# Nanobody mutations against an AbiEi antitoxin domain protein

The target was an AbiEi antitoxin C-terminal domain-containing protein from Gemmatimonadota.

Target sequence: MARSIPPSLAALVEHLELERKPTVTLEEISRIAEEQGLKTPGRIVAHRLARLGWLLRTPVRGAWEFAPADRAGAIPDADPLLPLKALLSASREDLPAALALGSALWIQDLAERSPDRGEVALPYGIPIPPALRREYRVLRHTAHLDPAHVGGLPVQRPATVLVHLATRPTAVRSWSSVLDCLEALTQLSSYDEIATELRGRPKSVHVRLAYLTSGVEPELSSRLGIEPAGKVWFGPRRTLRRHDSTWNVADTVLPYHPSEVRRRP

Starting nanobody, numbered sequentially: ELQLVESGGGLVQAGGSLTVSCAASGRKIFFMIMGWSRQAPGKERELVAVIRARRRTSYADTVKGRFTISRDNAKNTLYLQMNSLKPEDTAMYYCAAARNYDDDDEYWGQGTQVTVSG

Co-folded model of the target and the binder:
Amino acid sequence: MARSIPPSLAALVEHLELERKPTVTLEEISRIAEEQGLKTPGRIVAHRLARLGWLLRTPVRGAWEFAPADRAGAIPDADPLLPLKALLSASREDLPAALALGSALWIQDLAERSPDRGEVALPYGIPIPPALRREYRVLRHTAHLDPAHVGGLPVQRPATVLVHLATRPTAVRSWSSVLDCLEALTQLSSYDEIATELRGRPKSVHVRLAYLTSGVEPELSSRLGIEPAGKVWFGPRRTLRRHDSTWNVADTVLPYHPSEVRRRP
Amino acid sequence: ELQLVESGGGLVQAGGSLTVSCAASGRKIFFMIMGWSRQAPGKERELVAVIRARRRTSYADTVKGRFTISRDNAKNTLYLQMNSLKPEDTAMYYCAAARNYDDDDEYWGQGTQVTVSG
């Protein structure tokens, strides 16, 4: 059985699990570390546990949610992000990988279920490490924004996810799940960030974004100066689910028109 | 930017109930990690309850079973329902918010006083 934590911290984690405390503080971690004779400062212990997913951020500095027993106490075959963490730690060059699309939504708490297989974006021109290809669904996408970080892992920013969706609608395994997150993605993105991600991309990508966000953020297109162009395909060229006359978009993939994505009350 | 304003504090007898509210403006809160903390006189600030973007909640042991955190997305408001109040619950209660990014800033309200007599 493999644990995703160094043996020196296993006793501390067991202590936290036995106490069944749903939240822990830096003071508690430091006390337990001292009682167990660990030489590592409590701040560093907390940081390591957070990177390994045992501690979840709260808005209170120095206080964390201890991962639920069913998330931490079950014997998982492996931490699904451990191969990515290991690969990034071993890289002698900064591999520009980031959790993408559904995986990015999940790790940011925007989606409730993790994907069956994690999605990782890698820019064009970078060789795909065999370990990454073995463990993840690797997507080719070159972001313009630097990634965000969650628990030390690089993650596509919301604006990057939006533009990636518009760039490659066929990369999405479940559009219904993505549509549920669309309002959050637009609210978490500034116009400047979206503009940065769109810069230099084909007009078809700009139009797809305007179409996709027409319900949740109808003023986005005018704010970014996006105008209709010739016919644009949303998805593979096959039997249409609909045609949008405003943007001249032939849509073959969305379950319903994006203008029907209601803003949350 | 995001602003948080707490209200609903007051004096209540031991065993009683009280709801405190946190009105958010400038940004919607349904996608943020939200929480309540409290600080009693002479003590360190203590995390009380957390609600995550998909409504999963967690509570400090000292309040579990008695307090309920909730969020009304339509009103952009966070709540803390406090039941079976004890004198030990006397504190200034603060609303807080953060995104789930490493090293992002937290947002805080100014607090609302809850005093439990008896």

No experiments stand behind these structures or binding outcomes; all are computed predictions.

## Isoleucine in place of Asn100

With isoleucine in place of Asn100 in CDR3, predicted binding was enhanced. Asparagine had hydrogen-bonded to the backbone of target Ile107, whereas isoleucine lay against target Gln108 and Val150, suggesting that well-fitted nonpolar contact was worth more here. This mutant became the incumbent, the design to beat.

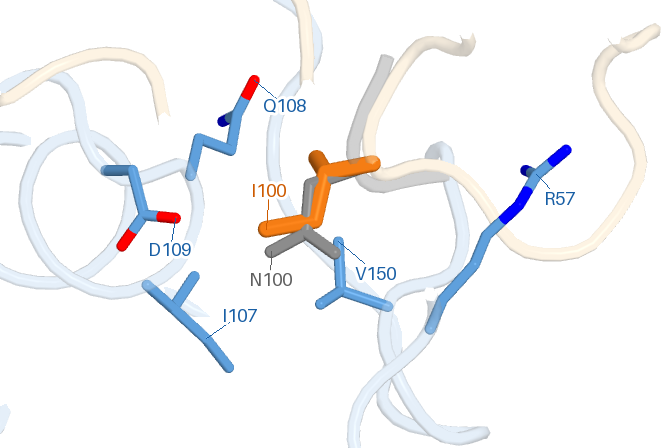
Isoleucine (orange) in place of Asn100 (gray), with target Ile107, Gln108 and Val150 (blue). These views use one predicted model apiece and draw its polar contacts as dashes; the discussion ignores those that don't recur across predictions.

## Lysine in place of Phe30, aspartate in place of Glu106

The modelled grip tightened with lysine at CDR1 position 30 and aspartate at CDR3 position 106. Phenylalanine had touched target Ala184 and Gln187; lysine instead formed a salt bridge with Glu183 and a hydrogen bond to the Arg264 backbone. Aspartate kept glutamate's bridges to target Arg57 and Arg61 but lost Pro59. Both mutations were carried forward, their contributions unresolved.

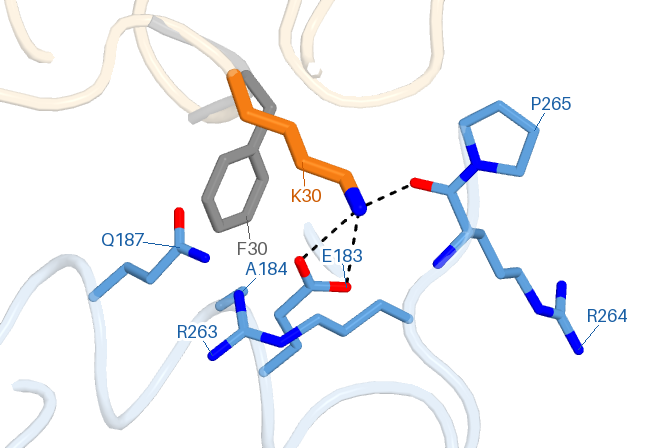
Lysine in place of Phe30, with target Glu183, Ala184, Gln187 and Arg264.

## Threonine in place of Lys28, glutamine in place of Ala53

Threonine at CDR1 position 28 and glutamine at CDR2 position 53 together helped predicted binding. Where the old residues had only grazed the target, threonine rested on its Gln187 and glutamine hydrogen-bonded to its Gln108 backbone. Either could account for the gain, and the mutant became the incumbent.

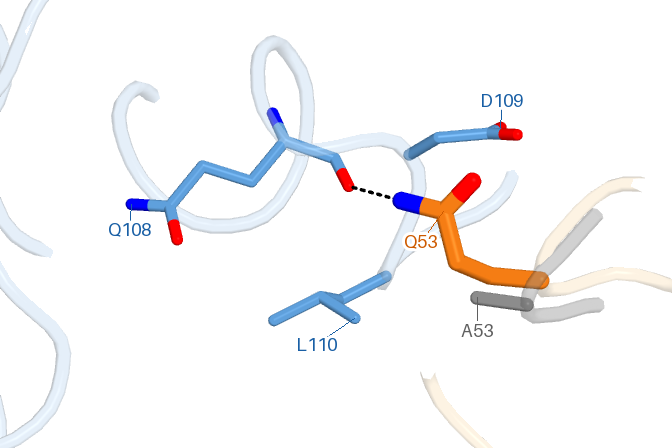
Glutamine in place of Ala53, with target Gln108, Asp109 and Leu110.

## Tryptophan in place of Arg99

For tryptophan in place of Arg99 in CDR3, the computed binding outlook was negative. Tryptophan still touched target Leu188 and removed a like charge near Arg157, but lost arginine's hydrogen bond to the Leu188 backbone, which may have mattered more. Arginine was retained.

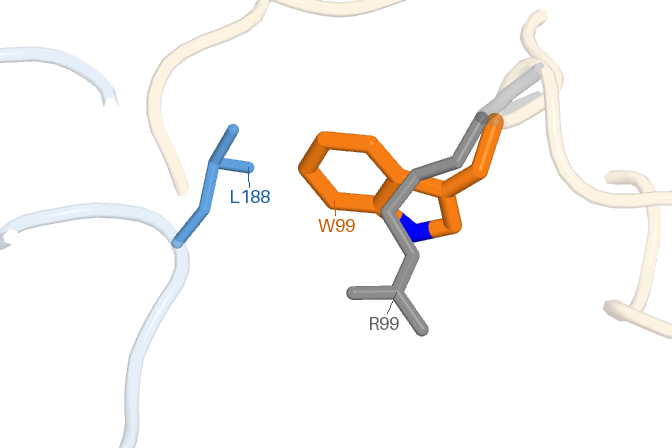
Tryptophan in place of Arg99, with target Leu188.

## Threonine in place of Ser58

With threonine in place of Ser58 in CDR2, predicted binding was essentially unaltered. Both residues hydrogen-bonded to target Glu65, consistent with their shared hydroxyl, and threonine's added contact with target Pro22 brought no evident benefit. The incumbent stood.

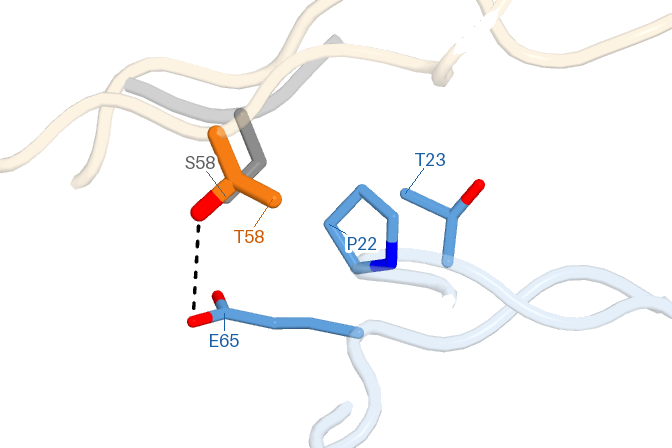
Threonine in place of Ser58, with target Pro22 and Glu65.

## Leucine in place of Ile100

The modelled grip loosened with leucine in place of Ile100. Both isomers met target Gln108 and Val150, so these contacts did not explain the loss. Isoleucine, whose branching nearer the backbone may have fitted better, was kept.

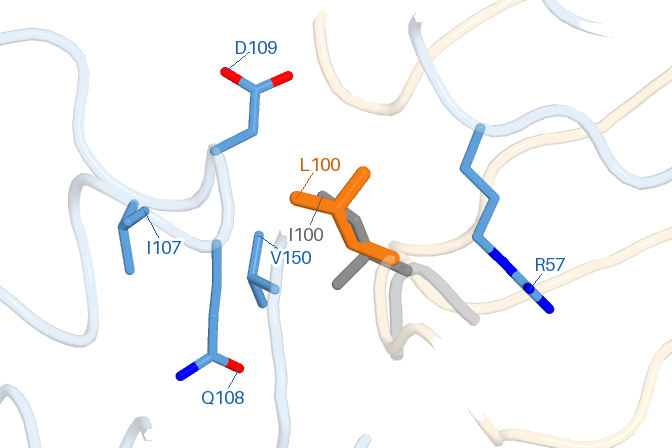
Leucine in place of Ile100, with target Gln108 and Val150.

## Methionine in place of Ala97, glycine in place of Ile100

Methionine at position 97 and glycine at 100, both in CDR3, severely hurt predicted binding. Methionine, like alanine, only brushed target Pro59, while glycine gave up nearly all contact with target Gln108 and Val150. Lost packing and a floppier loop were plausible causes, though methionine's bulk could also have contributed. Neither was adopted.

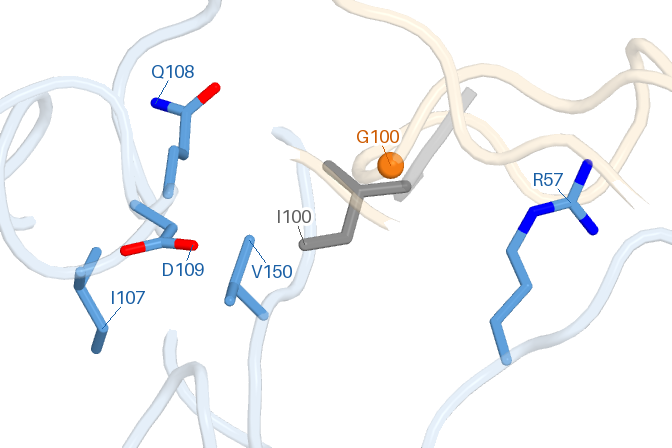
Glycine in place of Ile100, with target Gln108 and Val150.

## Glycine in place of Arg55, serine in place of Asp105

For glycine at CDR2 position 55 and serine at CDR3 position 105, the computed binding outlook was roughly neutral. Before and after, position 55 lacked lasting target contact and position 105 only skimmed target Arg57, which probably explained the tolerance. The incumbent remained.

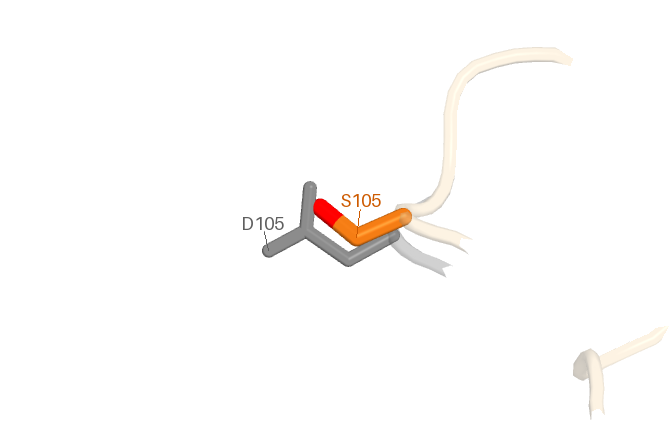
Serine in place of Asp105, with no target residue near enough to draw.

## Asparagine in place of Arg54, threonine in place of Tyr101

Following mutation to asparagine at CDR2 position 54 and threonine at CDR3 position 101, predicted binding was reduced. Asparagine lost arginine's contact with target Asp109 and salt bridge to Glu112. Threonine still touched target Gln108 and Ala148, but lacked tyrosine's reach to Val150 and Pro158 and its hydrogen bonds to Gln108 and Arg57. Either mutation could have been responsible, and both were dropped.

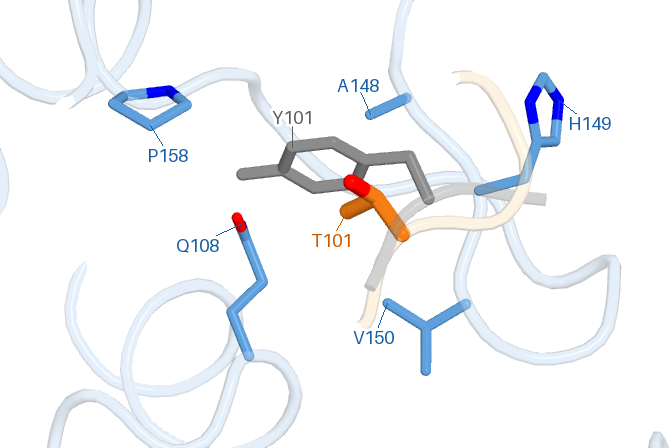
Threonine in place of Tyr101, with target Gln108, Ala148, Val150 and Pro158.

## Lysine in place of Arg54, serine in place of Ile100

The modelled grip loosened with lysine at position 54 and serine at 100. Lysine moved the salt bridge from target Glu112 to Asp109 and hydrogen-bonded to the Ala111 backbone. Serine bonded to the backbone of target Gln108 but lost Val150. The result fitted a need for nonpolar bulk at position 100 without isolating it, and the incumbent stood.

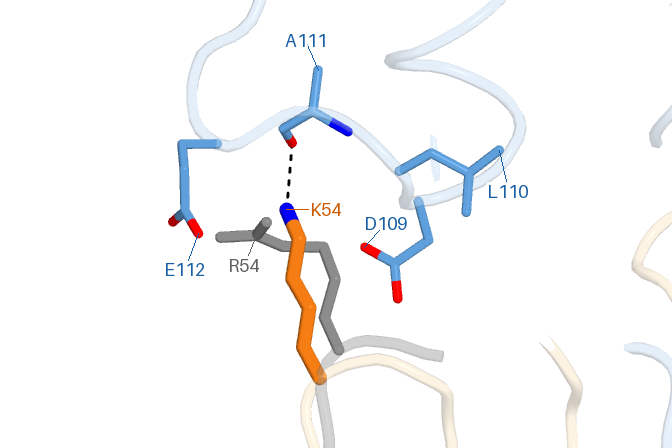
Lysine in place of Arg54, with target Asp109, Ala111 and Glu112.

## Valine in place of Lys30

Valine in place of Lys30 hurt predicted binding. Short and uncharged, it made no persistent target contact, forfeiting the salt bridge to target Glu183 and the hydrogen bond to the Arg264 backbone. This single mutation suggested that lysine's reach and charge mattered, and lysine stayed.

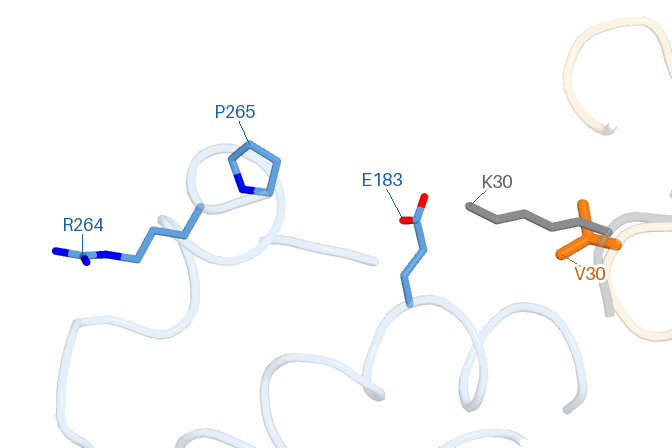
Valine in place of Lys30, with target Glu183 and Arg264.

## Arginine in place of Lys30, proline in place of Gln53

For arginine at position 30 and proline at 53, the computed binding outlook was negative. Arginine preserved lysine's polar contacts but brought its charge close to target Arg264. Proline leaned on target Asp109 and could not donate glutamine's hydrogen bond to the Gln108 backbone. Repulsion, the missing bond or both may have been responsible; neither mutation was kept.

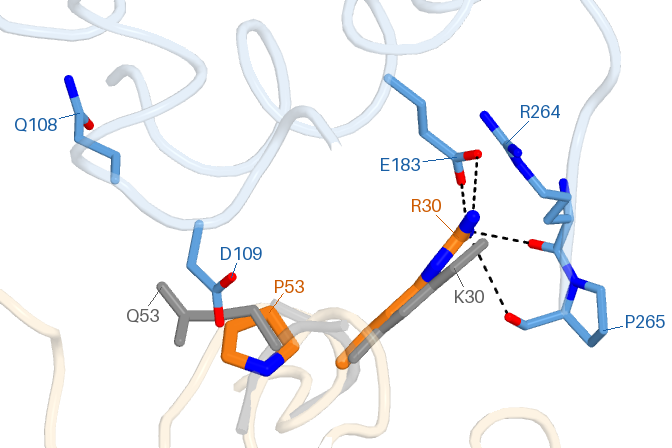
Arginine in place of Lys30 and proline in place of Gln53, with target Gln108, Asp109, Glu183 and Arg264.

## Serine in place of Arg52

With serine in place of Arg52 in CDR2, predicted binding was reduced. Arginine had lain against target Leu56, hydrogen-bonded to the Arg57 backbone and paired with Glu65. Serine, apparently too short to do the same, only grazed target Asp109 and was not adopted.

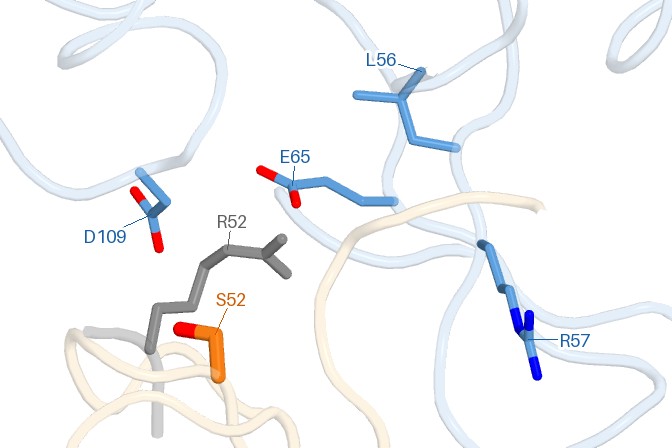
Serine in place of Arg52, with target Leu56, Arg57, Glu65 and Asp109.

## Valine in place of Ile33

The modelled grip loosened with valine in place of Ile33 in CDR1. Isoleucine had sat against target Pro59, which the smaller valine scarcely reached, suggesting that side-chain length mattered. Binder Arg99 also lost its hold on target Leu188. The incumbent was retained.

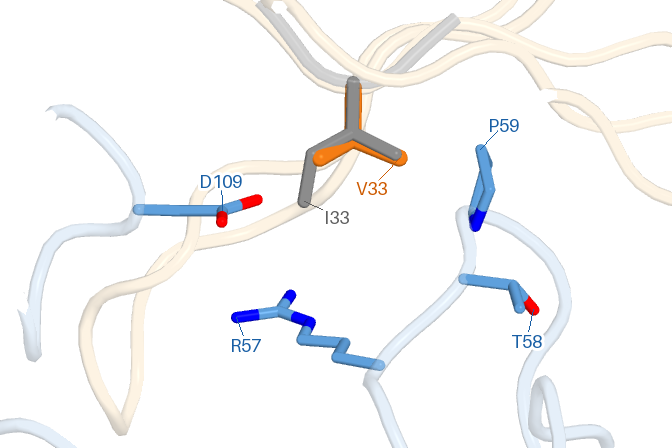
Valine in place of Ile33, with target Arg57 and Pro59.

## The design with Thr28, Lys30, Gln53, Ile100 and Asp106

The best design was the third mutant, carrying threonine in place of Lys28, lysine in place of Phe30, glutamine in place of Ala53, isoleucine in place of Asn100 and aspartate in place of Glu106. Its predicted binding was far better than that of the starting nanobody, and its interface was modelled with confidence.

Final sequence: ELQLVESGGGLVQAGGSLTVSCAASGRTIKFMIMGWSRQAPGKERELVAVIRQRRRTSYADTVKGRFTISRDNAKNTLYLQMNSLKPEDTAMYYCAAARIYDDDDDYWGQGTQVTVSG

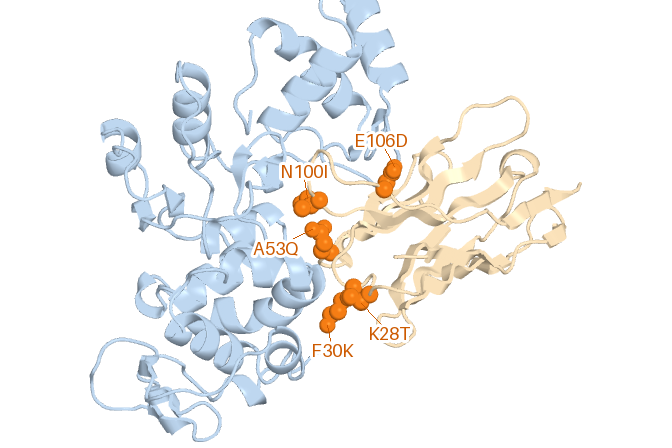
The final complex, with the target pale blue, the binder pale orange and the mutated side chains as orange spheres.

The predictions favored closely fitted nonpolar side chains, with binder Ile100 against target Gln108 and Val150 and binder Ile33 against target Pro59. They also favored long, positive side chains: binder Lys30 and Arg52 paired with target Glu183 and Glu65, respectively, and binder Arg99 reached the backbone of target Leu188. Support for binder Thr28, Gln53, Arg54, Tyr101 and Asp106 came only from paired mutations. Framework Leu47 and Trp108 covered target Val60 but went untested.

The predictions argued against shortening the contacting basic residues, placing tryptophan at binder position 99, or treating similar aliphatic residues as interchangeable at 33 and 100. The mutations tried at binder positions 55, 58 and 105 made little difference.